A tryptophan on one of the target's helices is the landmark of this site, with a histidine beside it, small hydrophobic residues further along, and acidic residues on nearby strands and loops. The target is coenzyme PQQ synthesis protein D (PqqD) from Pseudonocardiaceae, possibly just one domain of it, and the binder is a 121-residue nanobody.

Target sequence: MSTEQATRIAVGPIRAVNENEYVATVDGGEHRVLLPHWLLAKLVAREYCQDELDGPRAVEAAVRALVEVHPGRPLPDVIEVDRLVRAEHDYLDHLASRLCRH

Starting nanobody: EVQLVESGGGLVQPGGSLRLSCAASGRTSGVKLMGWFRQAPGKGRELVASITTSNGRTYYPDSVEGRFTISRDNAKRMVYLQMNSLRAEDTAVYYCAAFRISPTKPSHAYWGQGTQVTVSS

The two are predicted to dock like this:
């Protein structure tokens, strides 16, 4: 159920506002996604994420991971990825699994 | 094009302190974040401290918060990690890292060769 929801949502387009902030369109609605540099560094440094990682891919993965851990909840207007990593026990693992499959 | 050289590792007793240093050279334009990672035998690299180059904002994971402090000396192009209240589980090779980050291009990481920290009686 939650994985199917996370796969079925339409994510995109995604545009950068600055180095730490993006706007992502999800199922026709716009959401701000805050993605700090230390989190990108952490993801690049993980063993199975040795490939290049761009911001839009990280943002898409972050949105889909949130749907997976909070199925059925509306997405917040502002998605603070760093707070999710700190506050939600499994969120980082879900995020990393969506980035490191290729 | 960014070179990083760590120093300051060694053997220390539990509860002790060490200060690691990282000298940066080469082309550092576009480096937005510097940090320290560690790798214990059989494990992946773990971020233990980072600092932004623009405003000096820091990050620490819970496992080291309150014990480790990252700092920068821009004039000397140095990054430091002060490690206090060391524990056996802090034993690892510590790597300095610099990250060139762009909202439109892939992030690129530069690594030092590492310095060993061993916490043992």
């Amino acid at each position: 159920m939650s994985t199917e929801q996370a796969t079925r949502i339409a994510v995109g387009p995604i545009r950068a506002v600055n180095e730490n902030e993006y706007v992502a369109t999800v199922d026709g609605g716009e959401h701000r996604v805050l993605l700090p540099h230390w989190l990108l560094a952490k993801l690049v440094a993980r063993e199975y994420c040795q490939d290049e990682l761009d911001g839009p891919r990280a943002v898409e993965a972050a949105v889909r991971a949130l749907v997976e851990v909070h199925p059925g909840r509306p997405l917040p207007d502002v998605i603070e990825v760093d707070r999710l990593v700190r506050a939600e026990h499994d969120y980082l693992d879900h995020l990393a699994s969506r980035l490191c499959r290729h | 094009e960014v070179q990083l050289v760590e120093s300051g590792g060694g053997l220390v007793q539990p509860g002790g302190s060490l200060r690691l240093s990282c000298a940066a050279s080469g082309r550092t334009s576009g480096v937005k974040l510097m940090g320290w990672f560690r790798q214990a035998p059989g494990k992946g690299r773990e971020l233990v401290a980072s600092i932004t180059t623009s405003n000096g904002r820091t990050y620490y994971p819970d496992s080291v918060e309150g014990r480790f402090t990252i700092s920068r000396d821009n004039a000397k192009r140095m990054v430091y990690l002060q490690m206090n209240s060391l524990r056996a589980e802090d034993t690892a090779v510590y790597y300095c890292a610099a990250f060139r980050i762009s909202p439109t291009k892939p992030s690129h990481a530069y690594w030092g060769q590492g310095t060993q920290v061993t916490v043992s009686s």

The structures and binding effects here are all computed rather than measured, so they may be mistaken. Numbering runs sequentially along each chain, with no antibody scheme. Every mutation is in the nanobody, and each round is compared with the baseline, meaning the best design up to that point.

## Round 1: Ser50

We begin with serine 50 to proline in CDR2, where the serine only grazes the target's Trp38. My guess from the modelling is that this weakens binding. No reliable pose emerges, and the starting design remains the baseline. Proline lacks a backbone NH and restricts the chain, so it may distort this part of the nanobody.

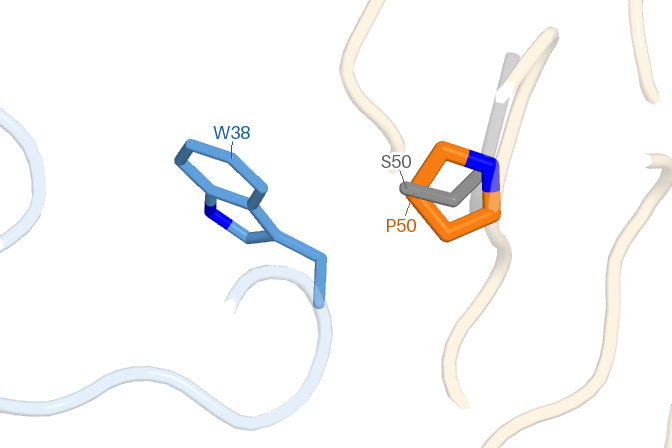
Serine 50 to proline beside the target's Trp38, with the old side chain gray, the new one orange and target residues blue, as in all the close-ups. Here and below, any dashes link polar atoms that lie close in one sampled model; only those that persist from model to model count as bonds in the text.

## Round 2: Pro103 and Pro106

This round pairs proline 103 to valine with proline 106 to leucine, both in CDR3. Pro103 brushes the target's Ala16 and Glu19, while Pro106 rests on its Glu52. Binding with the pair is predicted to worsen. The complex becomes uncertain, so neither is kept. Losing both prolines could loosen the loop, but I can't separate their effects.

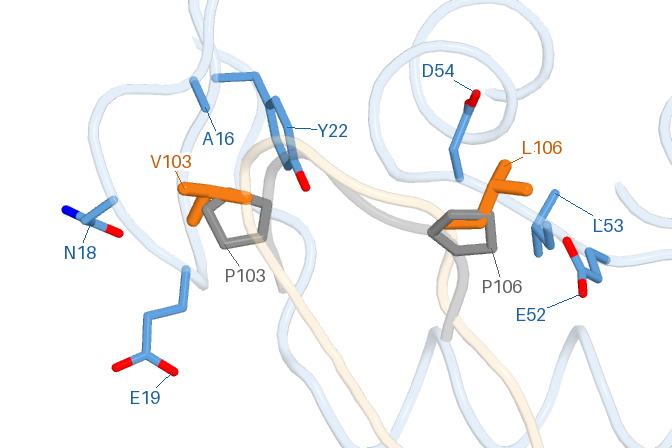
Proline 103 to valine and proline 106 to leucine, with target residues including Ala16, Glu19 and Glu52.

## Round 3: Ser50

Next is serine 50 to asparagine, again at the light contact with the target's Trp38. Following this mutation, the nanobody is expected to bind more weakly. It has no dependable placement, and the serine stays. Asparagine is polar like serine but larger, so space may be the issue.

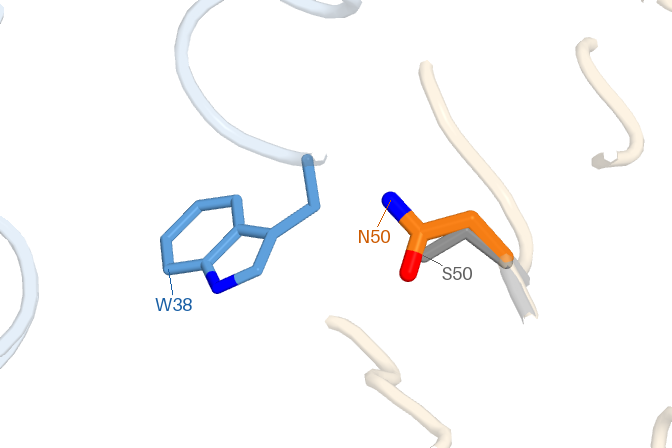
Serine 50 to asparagine near the target's Trp38, overlaid on the baseline pose.

## Round 4: Lys32 and Tyr59

Here lysine 32 to tyrosine in CDR1 comes with tyrosine 59 to tryptophan in CDR2. Lys32 lies against the target's Glu19 and His37 and forms a salt bridge with that glutamate, while Tyr59 contacts the target's Trp38. My computed guess is that the pair weakens binding. The docking is unresolved, and both are dropped. The lost charge or the added bulk could be responsible.

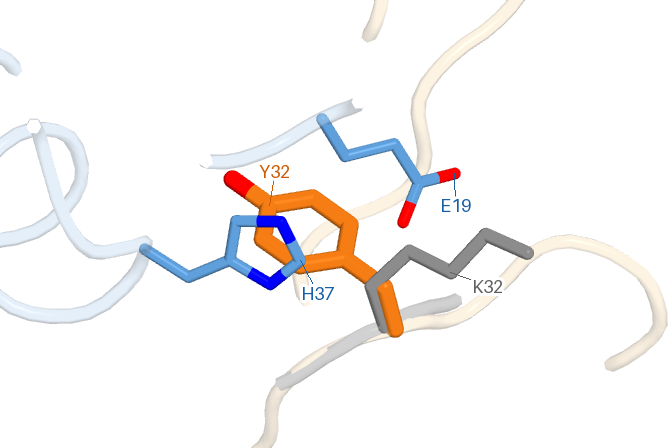
Lysine 32 to tyrosine near the target's Glu19 and His37, overlaid on the baseline pose.

## Round 5: Ala109

The mutation is alanine 109 to isoleucine, at a CDR3 position that just reaches the target's Val44. Binding with isoleucine is predicted to worsen. No convincing complex forms, so alanine stays. A bigger hydrophobe beside a valine sounds attractive, but a light contact doesn't guarantee spare room.

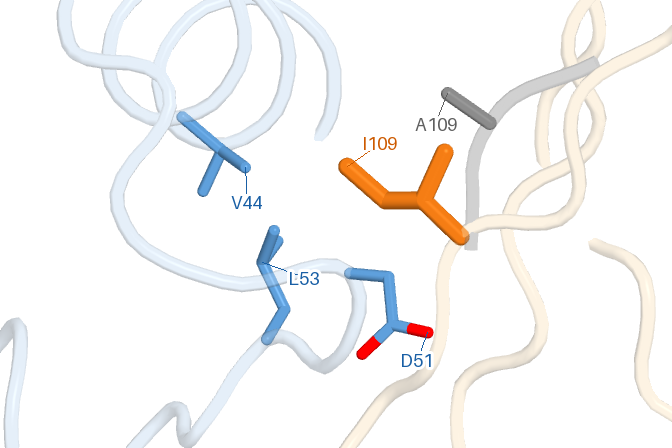
Alanine 109 to isoleucine, with the target's Val44, Asp51 and Leu53.

## Round 6: Phe99

Now take phenylalanine 99 to leucine in CDR3, where the ring sits against the target's Ala41. Following the swap, the nanobody is predicted to bind more weakly. Its position becomes unclear, and the baseline stands. A small alanine leaves the helix surface open, and a flat ring probably covers it better than a branched chain.

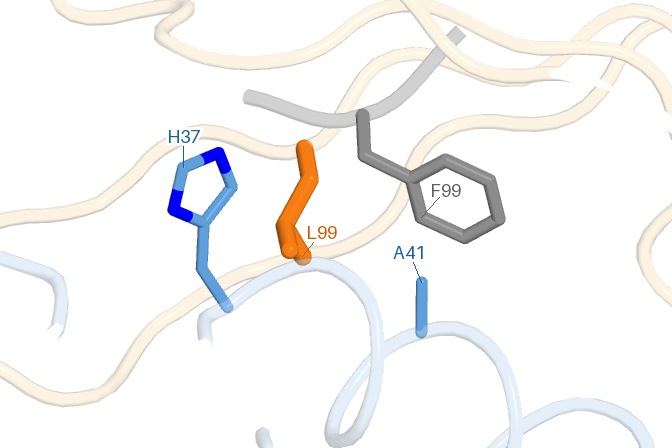
Phenylalanine 99 to leucine, with the target's His37 and Ala41.

## Round 7: Pro106 and Ser107

This round combines proline 106 to lysine and serine 107 to valine in CDR3. Pro106 leans on the target's Glu52, and Ser107 makes a backbone-to-backbone hydrogen bond with its Leu53. My guess from the modelling is that the pair strengthens binding greatly, and it becomes the baseline.

Val107 keeps that hydrogen bond and adds packing against the target's Leu40, Val44 and Leu53, whereas Lys106 only skims Leu53. The nanobody's Lys105 now lies against the target's Ala16 and Tyr22 and bonds backbone to backbone with its Gly55. Meanwhile, the nanobody's Lys32 loses both its packing and its salt bridge with the target's Glu19.

Valine suits an extended backbone and a hydrophobic patch, while lysine suits the acidic surroundings and may let the loop resettle. Both explanations are plausible, and neither mutation is tested alone.

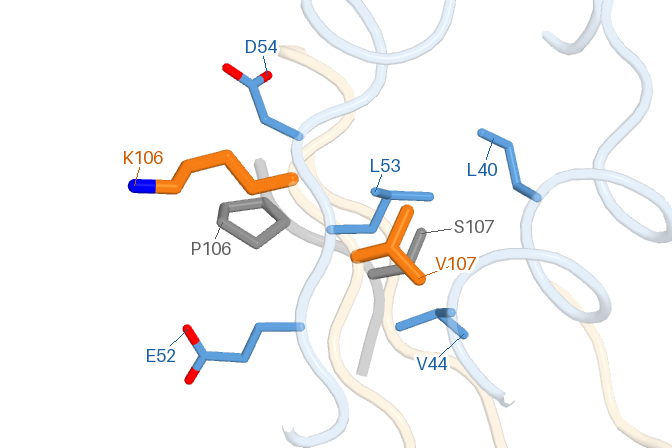
Proline 106 to lysine and serine 107 to valine, with the target's Leu40, Val44, Glu52, Leu53 and Asp54.

## Round 8: Leu33

Next comes leucine 33 to tyrosine in CDR1. In the current baseline, the leucine nestles against the target's His37. Binding with tyrosine is predicted to worsen sharply. There is no trustworthy pose, and leucine stays. A long, rigid ring may not fit this close to the helix.

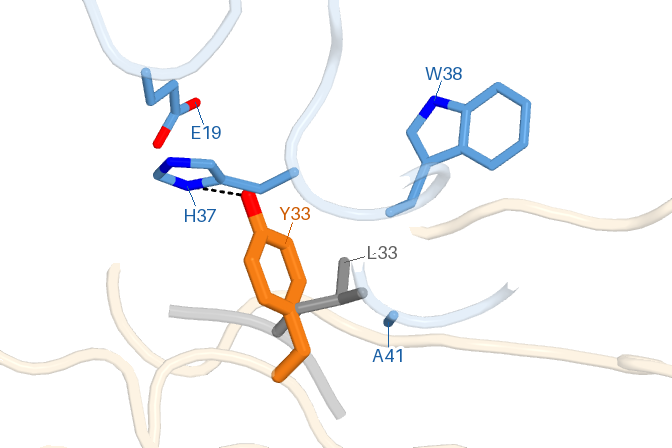
Leucine 33 to tyrosine, with the target's Glu19, His37, Trp38 and Ala41.

## Round 9: Ser50

We try serine 50 to lysine, with the serine still at the edge of the target's Trp38. Following this mutation, the nanobody is expected to bind far more weakly. The model can't settle on a complex, and the mutation is discarded. Lysine can lie along an aromatic ring, but here it probably lacks room.

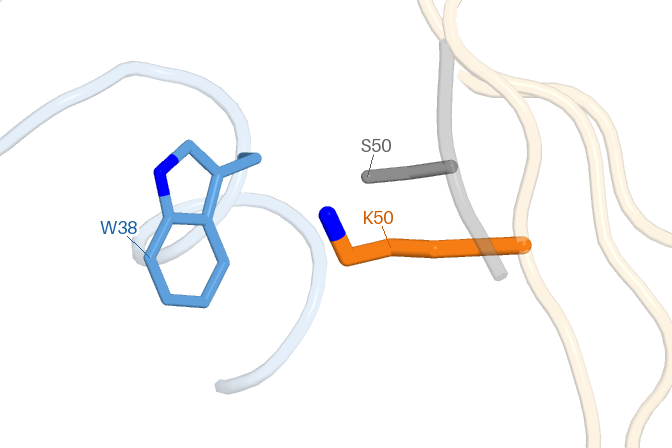
Serine 50 to lysine beside the target's Trp38.

## Round 10: Ser54

The mutation is serine 54 to aspartate in CDR2, where the serine has no consistent contact with the target. My computed guess is that it strengthens binding, and it joins the baseline.

The aspartate makes no lasting target contact either. Elsewhere, the nanobody's Lys32 regains its salt bridge with the target's Glu19, and its Lys105 forms one with the same glutamate. An indirect effect on loop positioning is possible, but the contacts don't reveal how it would arise.

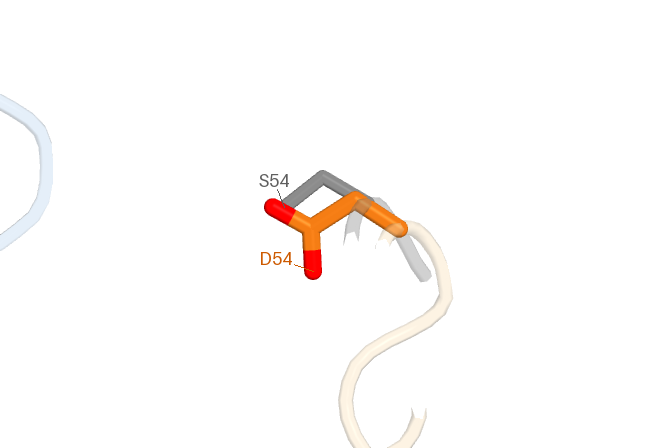
Serine 54 to aspartate in the nanobody, with no target residue close enough to draw.

## Round 11: Ser50 and Thr104

Here serine 50 to aspartate in CDR2 accompanies threonine 104 to isoleucine in CDR3. The old residues lightly touch the target's Trp38 and Pro56, respectively. Binding with the pair is predicted to worsen severely. No credible pose results, and neither is retained. Aspartate would fit the pattern of larger residues faring poorly at position 50, though the isoleucine could also contribute.

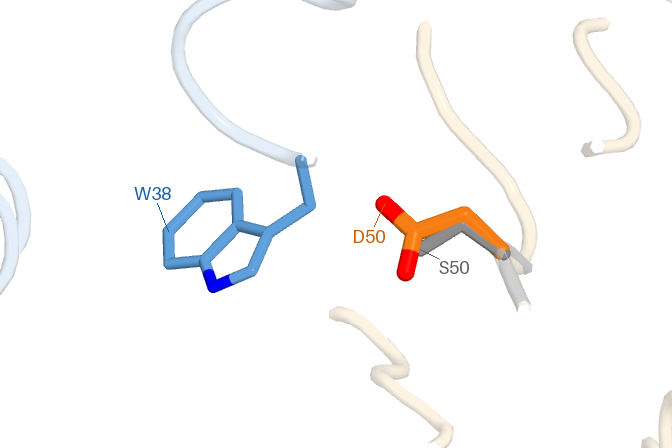
Serine 50 to aspartate near the target's Trp38, overlaid on the baseline pose.

## Round 12: Arg100

Now consider arginine 100 to lysine, at a CDR3 position without any persistent target contact. Following this mutation, the nanobody is predicted to bind about as strongly as before, so the baseline keeps arginine. Lys100 also stays clear of the target, although the nanobody's Lys105 picks up a hydrogen bond to the backbone of the target's Glu19. Conserving the charge away from the interface probably disturbs little.

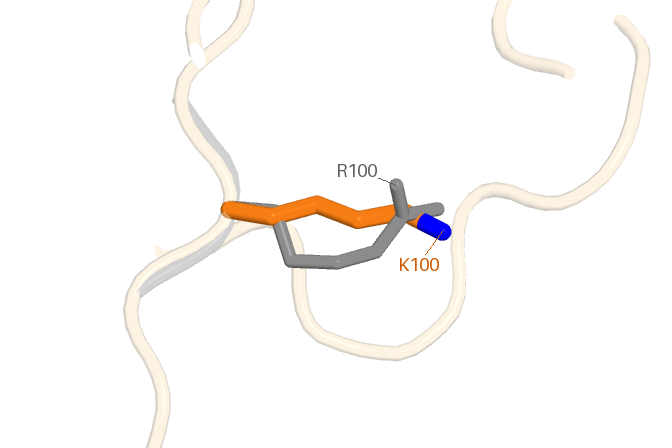
Arginine 100 to lysine, with no target residue near enough to show.

## Round 13: Ile101

This round tests isoleucine 101 to aspartate in CDR3, where the isoleucine presses against the target's His37. My guess from the modelling is that it weakens binding drastically. The binding mode becomes uncertain, and isoleucine stays. Aspartate can pair with histidine, but this contact seems to need nonpolar surface, and burying a charge is costly.

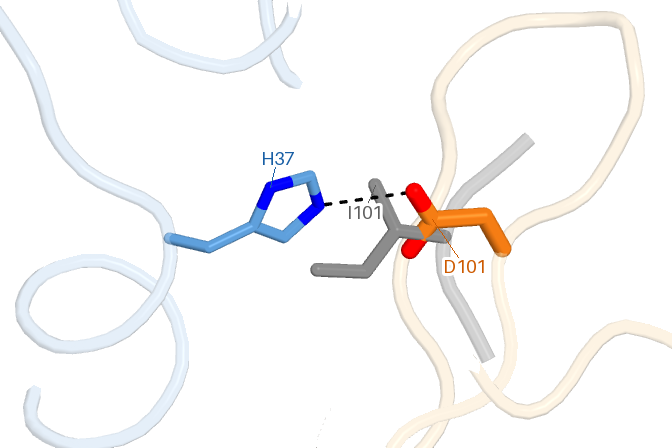
Isoleucine 101 to aspartate beside the target's His37.

## Round 14: Phe99

Next is phenylalanine 99 to tyrosine. The ring now covers the target's Val44 as well as Ala41. Binding with tyrosine is expected to worsen greatly. No clear pose emerges, so phenylalanine remains. The only addition is a hydroxyl, which may clash or be buried without a partner. Together with the leucine result, this suggests that both shape and nonpolar character matter.

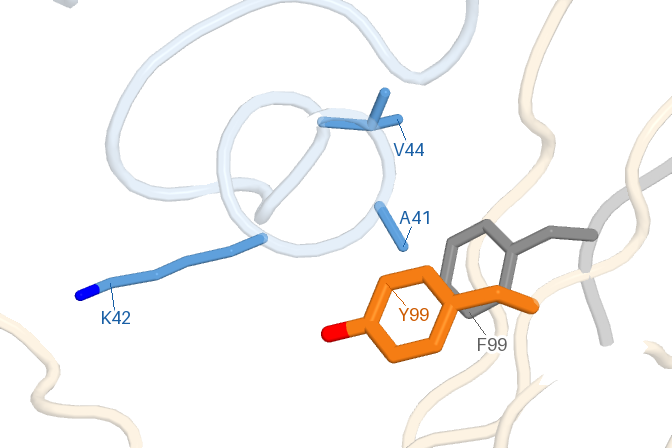
Phenylalanine 99 to tyrosine, with the target's Ala41, Lys42 and Val44.

## Round 15: Ala109

The mutation is alanine 109 to threonine. In this baseline, the alanine sits against the target's Asp51 and shares a backbone-to-backbone hydrogen bond with it. Following the change, the nanobody is predicted to bind much more weakly. It has no reliable placement, and alanine is kept. Like isoleucine, threonine branches near the backbone and may hold the two chains apart.

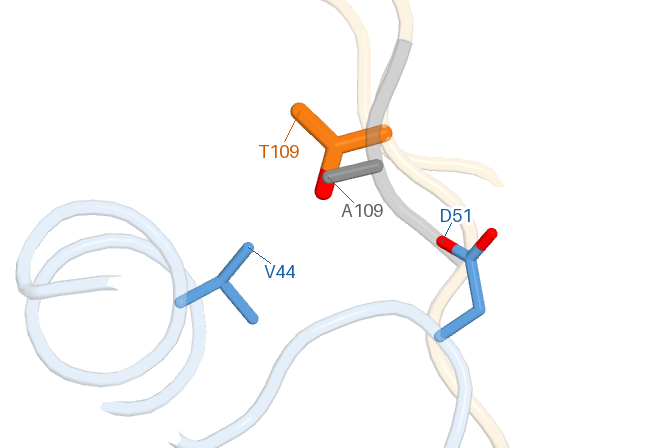
Alanine 109 to threonine, with the target's Val44 and Asp51.

## Round 16: His108

Here we have histidine 108 to asparagine in CDR3, where the histidine rests on the target's Glu52. My computed guess is that this leaves binding essentially unchanged, and the baseline retains histidine. Asn108 only brushes the target's Asp51 and Glu52, while the nanobody's Lys105 gains a hydrogen bond to the backbone of the target's Glu19. The histidine's packing therefore looks dispensable.

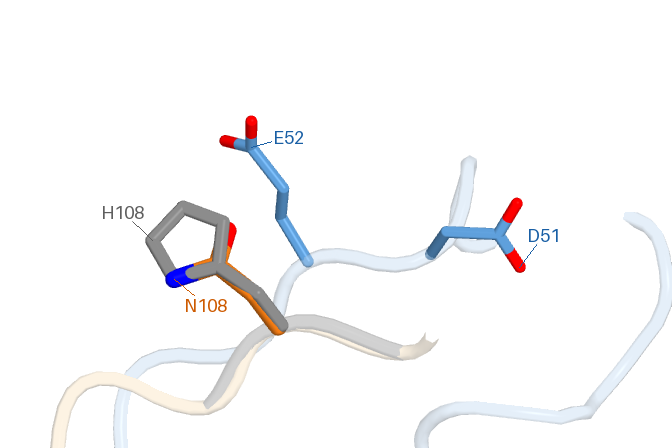
Histidine 108 to asparagine, with the target's Asp51 and Glu52.

## Round 17: Leu33 and Ala109

This round joins leucine 33 to phenylalanine with alanine 109 to phenylalanine. Leu33 contacts the target's His37, and Ala109 provides the packing and backbone bond at its Asp51. Binding with the pair is predicted to worsen sharply. The complex is unresolved, and both are dropped. Each position has already fared badly with a larger residue, so crowding at either could explain it.

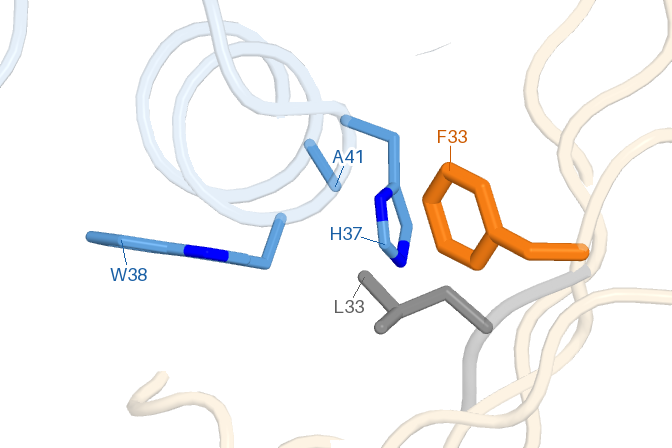
Leucine 33 to phenylalanine, with the target's His37, Trp38 and Ala41.

## Round 18: Phe99 and His108

Now phenylalanine 99 to serine comes with histidine 108 to glutamine. Phe99 lies over the target's Ala41 and Val44, and His108 against its Glu52. Following these mutations, the nanobody is expected to bind far more weakly. No dependable pose appears, and the baseline stands. I suspect the lost ring, since position 108 tolerates asparagine, but the pairing leaves that unproven.

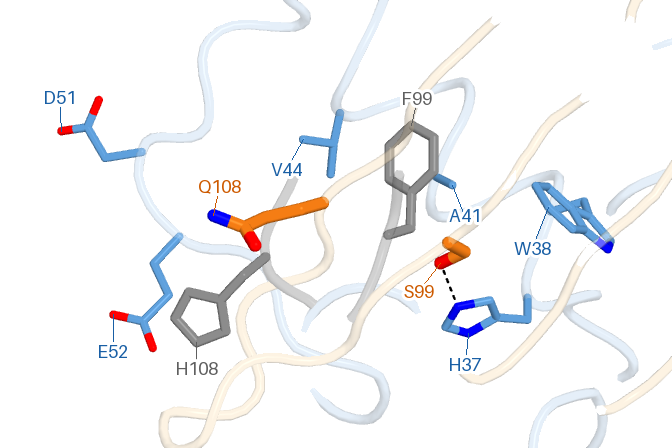
Phenylalanine 99 to serine and histidine 108 to glutamine, with target residues including Ala41, Val44 and Glu52.

## Round 19: Ala109

The mutation is alanine 109 to arginine, at the close backbone contact with the target's Asp51. My guess from the modelling is that it weakens binding greatly. The nanobody can't be placed with confidence, so alanine stays. A salt bridge to the aspartate is conceivable, but nonpolar, polar and charged replacements all fare poorly here, which points to size.

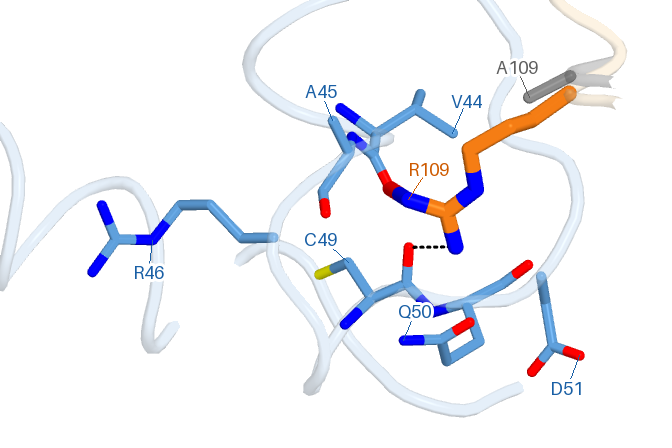
Alanine 109 to arginine, with target residues including Val44, Ala45 and Asp51.

## What the predictions favor

The best design is the round 10 baseline, carrying serine 54 to aspartate, proline 106 to lysine and serine 107 to valine. It has a confidently modelled interface and is predicted to bind far better than the start.

Final nanobody: EVQLVESGGGLVQPGGSLRLSCAASGRTSGVKLMGWFRQAPGKGRELVASITTDNGRTYYPDSVEGRFTISRDNAKRMVYLQMNSLRAEDTAVYYCAAFRISPTKKVHAYWGQGTQVTVSS

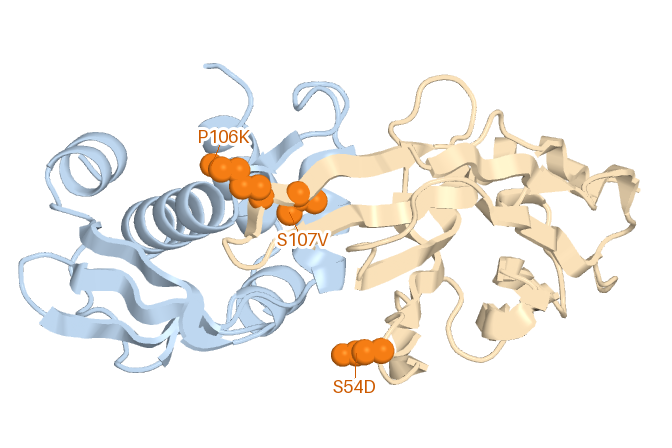
The whole final complex, with the target pale blue, the nanobody pale orange and the side chains that differ from the start as orange spheres.

Along the target's helix, the predictions favor closely fitted hydrophobic side chains. The nanobody's Leu33 and Ile101 meet the target's His37, its Phe99 covers Ala41 and Val44, and its Val107 fills the patch formed by Leu40, Val44 and Leu53. The nanobody's Leu47 and Tyr59 contact the target's Trp38, and its framework Phe37 and Trp111 contact Ala45, though none of those is tested alone.

Around that core, the favored design offers backbone pairing and complementary charge. Nanobody positions 105, 107 and 109 bond to the backbone of the target's Gly55, Leu53 and Asp51, respectively. The nanobody's Lys32 and Lys105 form salt bridges with the target's Glu19, its Lys106 with the target's Asp54, and its Asp62 with the target's Arg86. Aspartate is also favored at nanobody position 54, apparently indirectly, while positions 100 and 108 each tolerate a conservative swap.

For this target, the predictions argue against enlarging the nanobody's Ser50 or Ala109, putting an aromatic ring at 33, placing an acid at 101, or replacing Phe99, even with something as similar as tyrosine.